# A nanobody against a Bacteroidota RNA polymerase alpha C-terminal domain-containing protein

A tryptophan ends the target chain, closing an acidic tail that lies beside a partly hydrophobic helical surface. The target is an RNA polymerase alpha subunit C-terminal domain-containing protein from Bacteroidota, possibly just one domain of it, and the binder is a nanobody. All structures and outcomes here were computed, with effects judged at the interface, and none was measured.

Target: MIMNKQAQTHPIATLETTVEFREACRKHGFETFEELLEIQSEDLTGKYCFSMHNLMEFVEIARKLGLEDEIKEGDWW

Starting binder: DVQLQESGGGLVQAGGSLRLSCAASGSISDMKIIGWWRQAPGKEREFVARIKDGRDIRLADSVKGRFTISIDSAENTLALQMNRLKPEDTAVYYCFAFDAGFYWGQGTQVTVSS

Modelled complex:
Amino acid sequence: MIMNKQAQTHPIATLETTVEFREACRKHGFETFEELLEIQSEDLTGKYCFSMHNLMEFVEIARKLGLEDEIKEGDWW
Amino acid sequence: DVQLQESGGGLVQAGGSLRLSCAASGSISDMKIIGWWRQAPGKEREFVARIKDGRDIRLADSVKGRFTISIDSAENTLALQMNRLKPEDTAVYYCFAFDAGFYWGQGTQVTVSS
Repeated sequence: MIMNKQAQTHPIATLETTVEFREACRKHGFETFEELLEIQSEDLTGKYCFSMHNLMEFVEIARKLGLEDEIKEGDWW
Repeated sequence: DVQLQESGGGLVQAGGSLRLSCAASGSISDMKIIGWWRQAPGKEREFVARIKDGRDIRLADSVKGRFTISIDSAENTLALQMNRLKPEDTAVYYCFAFDAGFYWGQGTQVTVSS
């Protein structure tokens, strides 16, 4: 049995976020911040309906975690 | 802190053109991202265009081929040339910048009449 020791490092539930950000994540079943980092920015706003404020918060969280460079390029990033 | 001030909005007929400008208190060419978002009545703000690292341009699909974004380094201004305007382009246009944080202008109204 092989465990993936690096699969999930930042559960969204453990992060300091606005209620609006948590609801946007819950609506689409996002549980970890790393899941958001795999999504291109145009899909966050399009397919997953993130608002501009959700995107700003996403970037600020990534900065606080030192993960800004992991954000996928797209429309506004 | 960076201060941003938009200008160039107004009323224009469909098919017409407008040029928006954004003046900044800090060096625009040094911003990680600088660009434009817009907000139509009753809608959330949506992305229009941005320049990343002073060179990497991205425009929203809805404005590609009609809008052009550029930096005027001598005037330290960001420009948005908007051609073949449609009523759907009616919105408040916001200049925005990102570097160590997010900065927004107060917005300029663009109204496109049919």

Numbering is sequential along each chain, not by an antibody scheme. At the start, binder K32, I33, K52 and F98 surrounded that terminal tryptophan, W77, while binder F47, R50 and R58 met the rest of the tail. Binder W37, R45, F102 and W104 covered the helical surface. Each design was compared with its parent, the best design up to that point.

## 1. R58W

The predicted result of R58W was a large setback. In CDR2, R58 had rested against target D75 and formed a salt bridge with it. Tryptophan brought bulk without the complementary charge, and the complex could no longer be placed confidently.

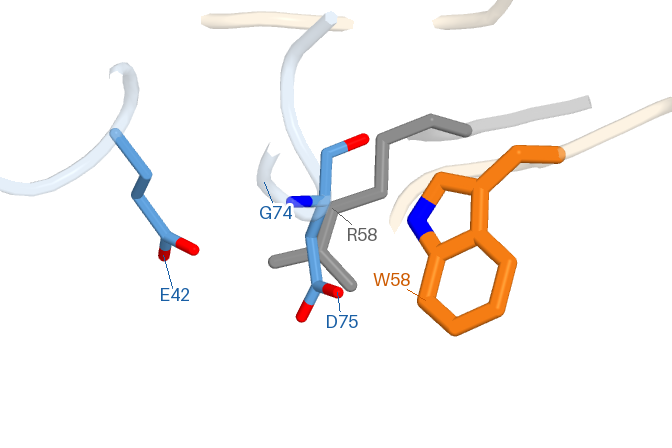
R58W near target G74 and D75, with the old side chain in gray, the new one in orange and target residues in blue. The close-ups each come from a single predicted structure, whose polar contacts are dashed; some don't hold up in repeat predictions, and the text doesn't count them.

## 2. F98Y

F98Y raised predicted binding over the parent and was carried forward. The CDR3 ring still lay against target V59, E68 and W77, and its new hydroxyl hydrogen-bonded to E68. That bond plausibly outweighed the losses: the ring's contact with target R63, the bond from binder A100's backbone to R63, and the bond from binder K52 to W77's backbone.

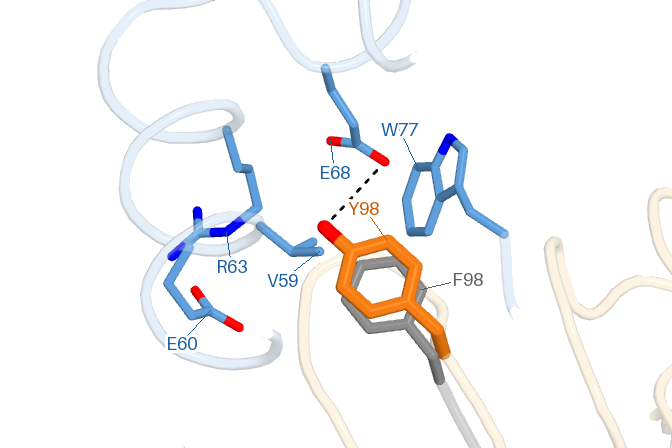
F98Y among target V59, R63, E68 and W77.

## 3. F102G

F102G appeared strongly detrimental to modelled binding. This CDR3 phenylalanine had covered target M56 and V59, whereas glycine made no lasting contact. Binder F96 moved onto M56, but binder W104 lost it. The helix probably needed the ring's hydrophobic cover.

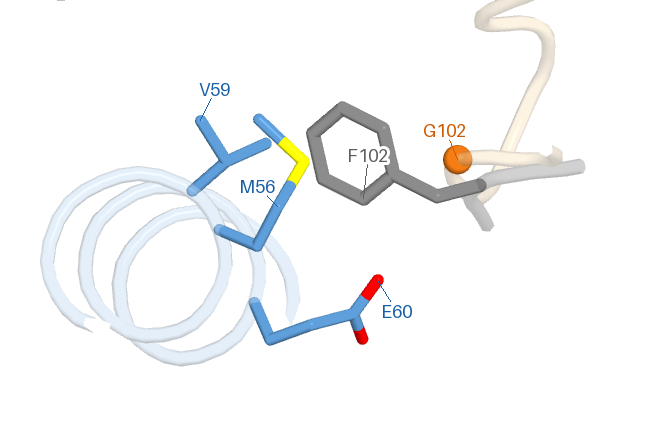
F102G beside target M56, V59 and E60.

## 4. Y98V

The Y98V variant's predicted affinity was far lower than the parent's, and its pose was uncertain. Valine was presumably too short to span target V59 and W77, and it had no hydroxyl to offer E68.

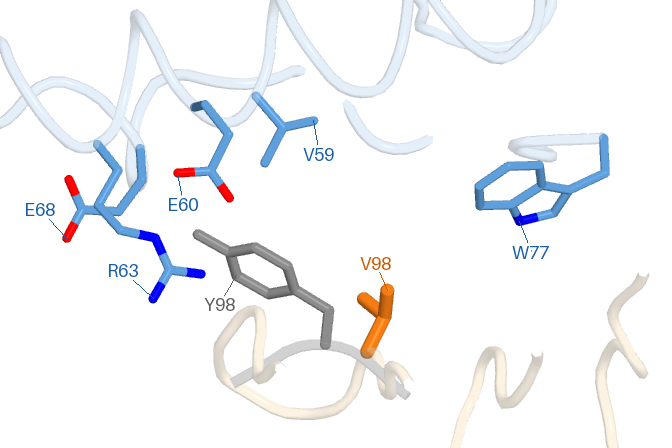
Y98V with target V59, E68 and W77.

## 5. K32T/I33V/R50F

Together, K32T/I33V/R50F were a large predicted setback, leaving no reliable pose. In the parent, CDR1 residues K32 and I33 touched target W77. R50, in CDR2, formed a salt bridge with target E73, lay against W76 and hydrogen-bonded to the backbone of G74, D75 and W77. Phenylalanine could not supply those polar interactions, but this design could not separate its effect from that of the shorter CDR1 side chains.

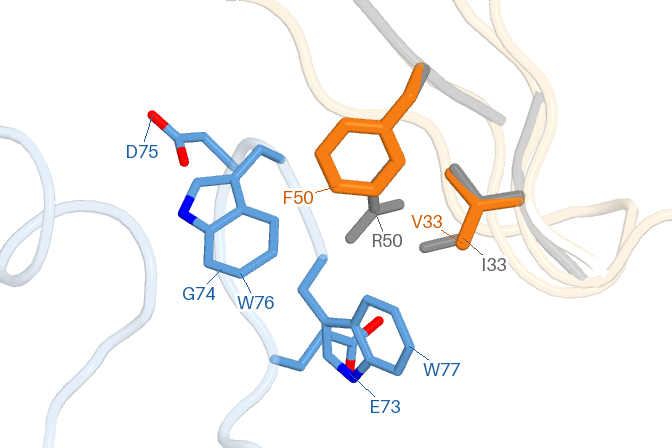
R50F and I33V near target E73 to W77, with the variant laid onto the parent's pose.

## 6. Y98Q

With Y98Q, computed binding fell far below the parent's, and no dependable arrangement emerged. Glutamine could in principle donate a hydrogen bond to target E68, but it lacked the flat ring that had met V59 and W77. Polarity alone was apparently insufficient.

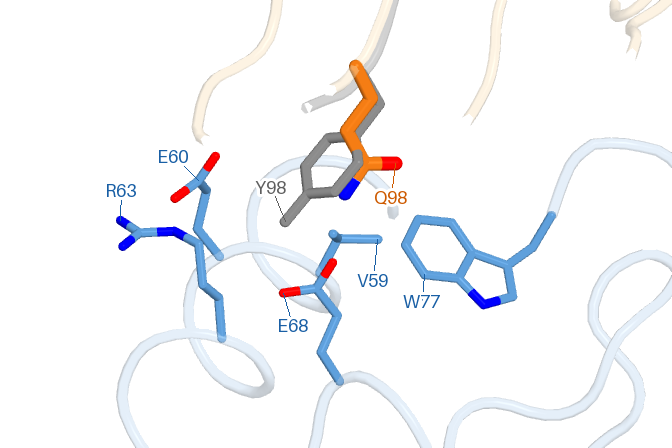
Y98Q near target V59, E68 and W77, superimposed on the parent's pose.

## 7. I33F/R50H/G101E

I33F/R50H/G101E looked highly damaging to predicted binding, and the binder's placement became doubtful. The edits added bulk beside target W77, shortened the side chain that had bonded to the tail, and put an acid in CDR3 where glycine had grazed target E60. Crowding, lost bonds and charge repulsion were all possible causes.

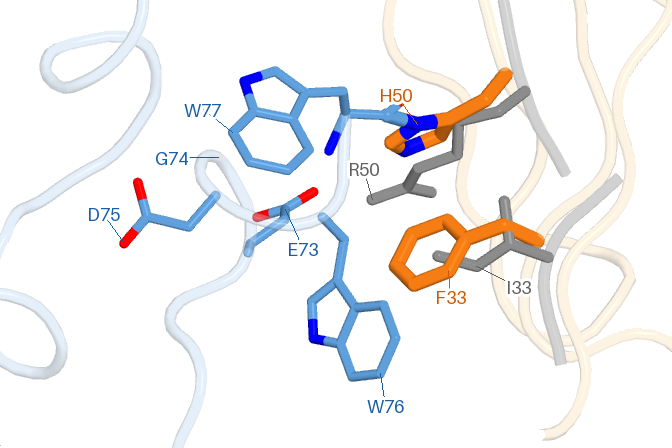
R50H and I33F beside target E73 to W77.

## 8. Y98W

Predicted affinity was much lower for Y98W than for the parent. The indole kept tyrosine's contacts, including a hydrogen bond to target E68, and also reached target E60 and R63. Elsewhere, however, binder K32 left W77 and binder R50 lost its salt bridge with E73. The larger ring may have gained local contact by disturbing the fit around the tail.

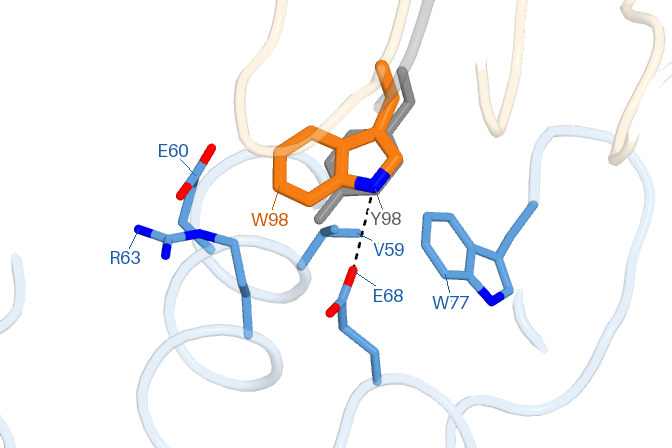
Y98W among target V59, E60, R63, E68 and W77.

## 9. R58L/Y98A/A100N

R58L/Y98A/A100N amounted to a major predicted loss, with no trustworthy pose. The edits removed a positive charge beside target D75, deleted the ring between V59 and W77, and enlarged a CDR3 residue that had only brushed target R63. Earlier results made Y98A a likely contributor, though its share was not isolated.

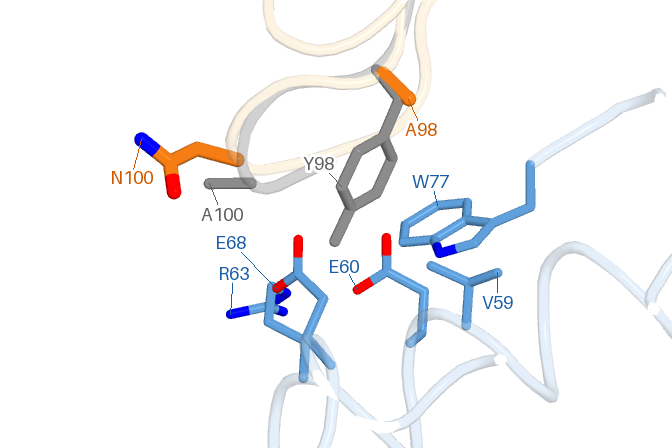
Y98A and A100N near target V59, R63, E68 and W77, overlaid on the parent's pose.

## 10. K52F

K52F brought predicted binding down from the parent's level. The CDR2 lysine had lain against target W77, which phenylalanine scarcely reached. A long, flexible, positive side chain probably suited the acidic chain end better than a rigid ring.

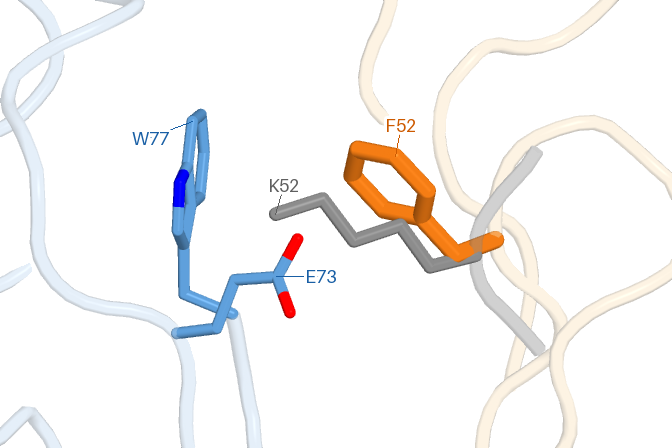
K52F with target E73 and W77.

## 11. R50F

R50F alone appeared severely detrimental in the prediction, leaving the binding mode unresolved. The ring could replace neither arginine's salt bridge with target E73 nor its hydrogen bonds to the tail's backbone. This edit was therefore enough to cause a loss like that of design 5, whose CDR1 edits remained unjudged.

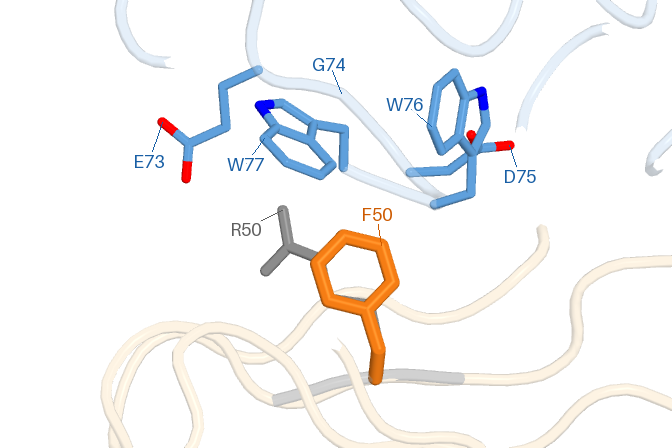
R50F near target E73 to W77, with the variant placed on the parent's pose.

## 12. K52G

The K52G variant's expected affinity was far below the parent's, and it could not be positioned with confidence. Glycine removed the side chain that had flanked target W77 and may also have loosened CDR2. Together with K52F, this suggested that lysine's reach, its charge or both mattered.

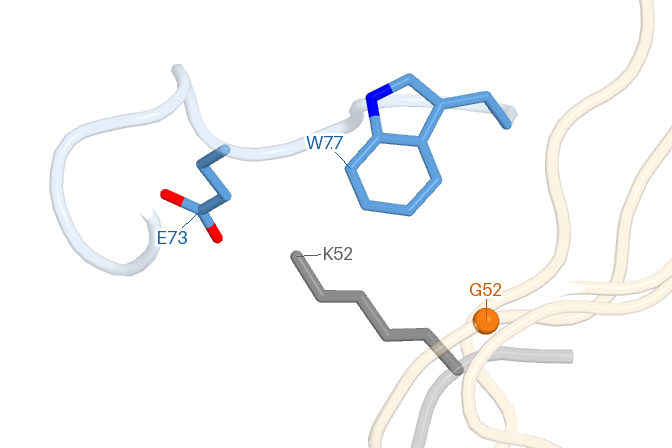
K52G beside target E73 and W77.

## 13. I33F/R50N/A100V

The computed verdict on I33F/R50N/A100V was a steep decline, without a credible pose. Asparagine could donate hydrogen bonds but lacked arginine's length and charge for holding the target's tail. The added bulk beside target W77 and R63 could also have contributed.

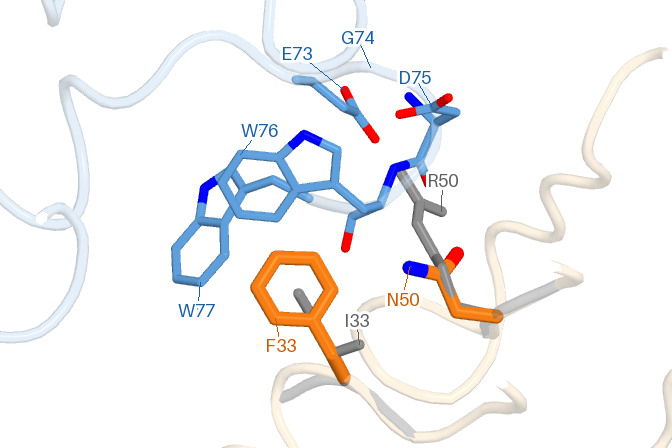
R50N and I33F near target E73 to W77, superimposed on the parent's pose.

## 14. S29D

S29D left predicted binding about level with the parent's and was not kept. Neither serine nor aspartate at this CDR1 position made steady contact with the target, so the added charge probably lay too far away to matter.

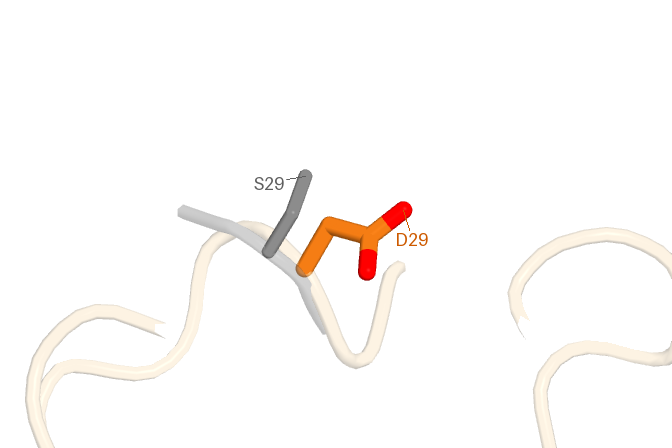
S29D, with no target residue close enough to be drawn.

## 15. D30S/I33L/I57P

D30S/I33L/I57P appeared beneficial to predicted binding, and all three edits were carried forward. Leucine rested against target W77 as isoleucine had, while binder positions 30 in CDR1 and 57 in CDR2 stayed off the target. The contacts did not explain the gain. A subtler fit, one less negative charge or a stiffer CDR2 might have helped, but no edit could be credited individually.

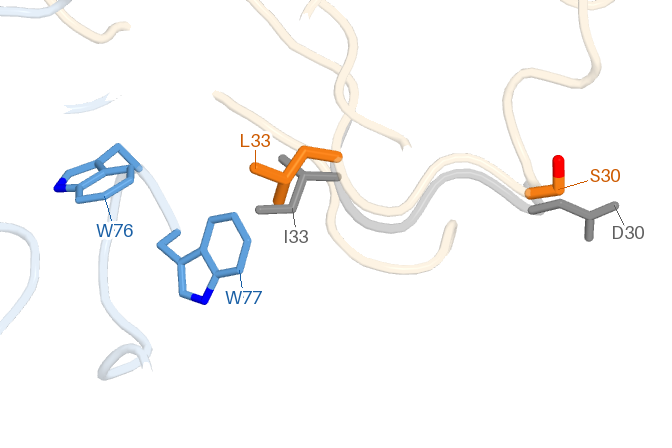
I33L and D30S with target W76 and W77.

## 16. Y98F

Modelled affinity was far lower with Y98F than in the new parent, and the pose became unreliable. Removing the hydroxyl removed the group that had bonded to target E68, supporting the reading of design 2. Phenylalanine had supported a pose in the starting binder, however, so the size of this loss may have depended on the other edits present.

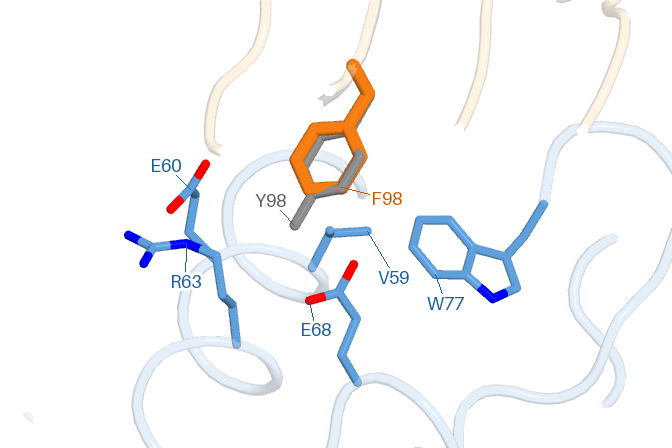
Y98F near target V59, E68 and W77, laid onto the parent's pose.

## The best design and what the target wants

Design 15 was the best overall, carrying D30S/I33L/I57P/F98Y. Its predicted binding was far better than the starting binder's, and its modelled interface was confident.

Final binder: DVQLQESGGGLVQAGGSLRLSCAASGSISSMKLIGWWRQAPGKEREFVARIKDGRDPRLADSVKGRFTISIDSAENTLALQMNRLKPEDTAVYYCFAYDAGFYWGQGTQVTVSS

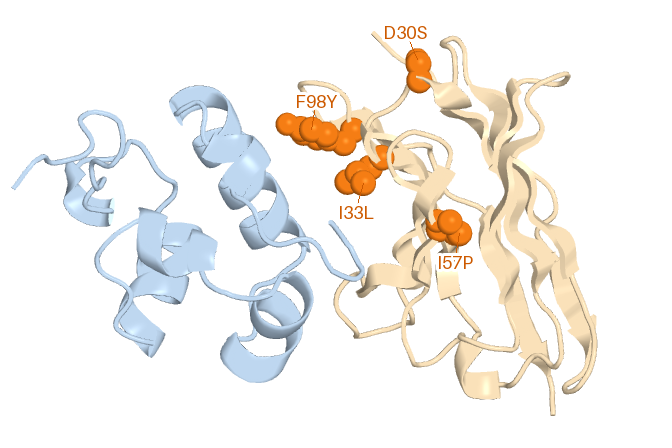
The whole final complex, with the target in pale blue, the binder in pale orange and side chains that differ from the start as orange spheres.

The predictions favored long, positive side chains facing the target's acidic tail. Binder R50 paired with E73 and bonded to the tail's backbone, K52 flanked W77, and R58 lay against D75. W77 was also bordered by binder K32 and an aliphatic residue at 33, leucine in the best design.

On the helical side, they favored tyrosine at binder position 98, with its ring against target V59 and W77 and its hydroxyl at E68. They also favored keeping binder F102 over target M56 and V59. Framework residues W37, R45, F47 and W104 completed the interface but were never varied.

The predictions argued against trading the basic CDR2 residues for aromatics, cutting binder K52 or F102 to glycine, and replacing Y98 with anything tried, whether smaller, larger or merely lacking the hydroxyl.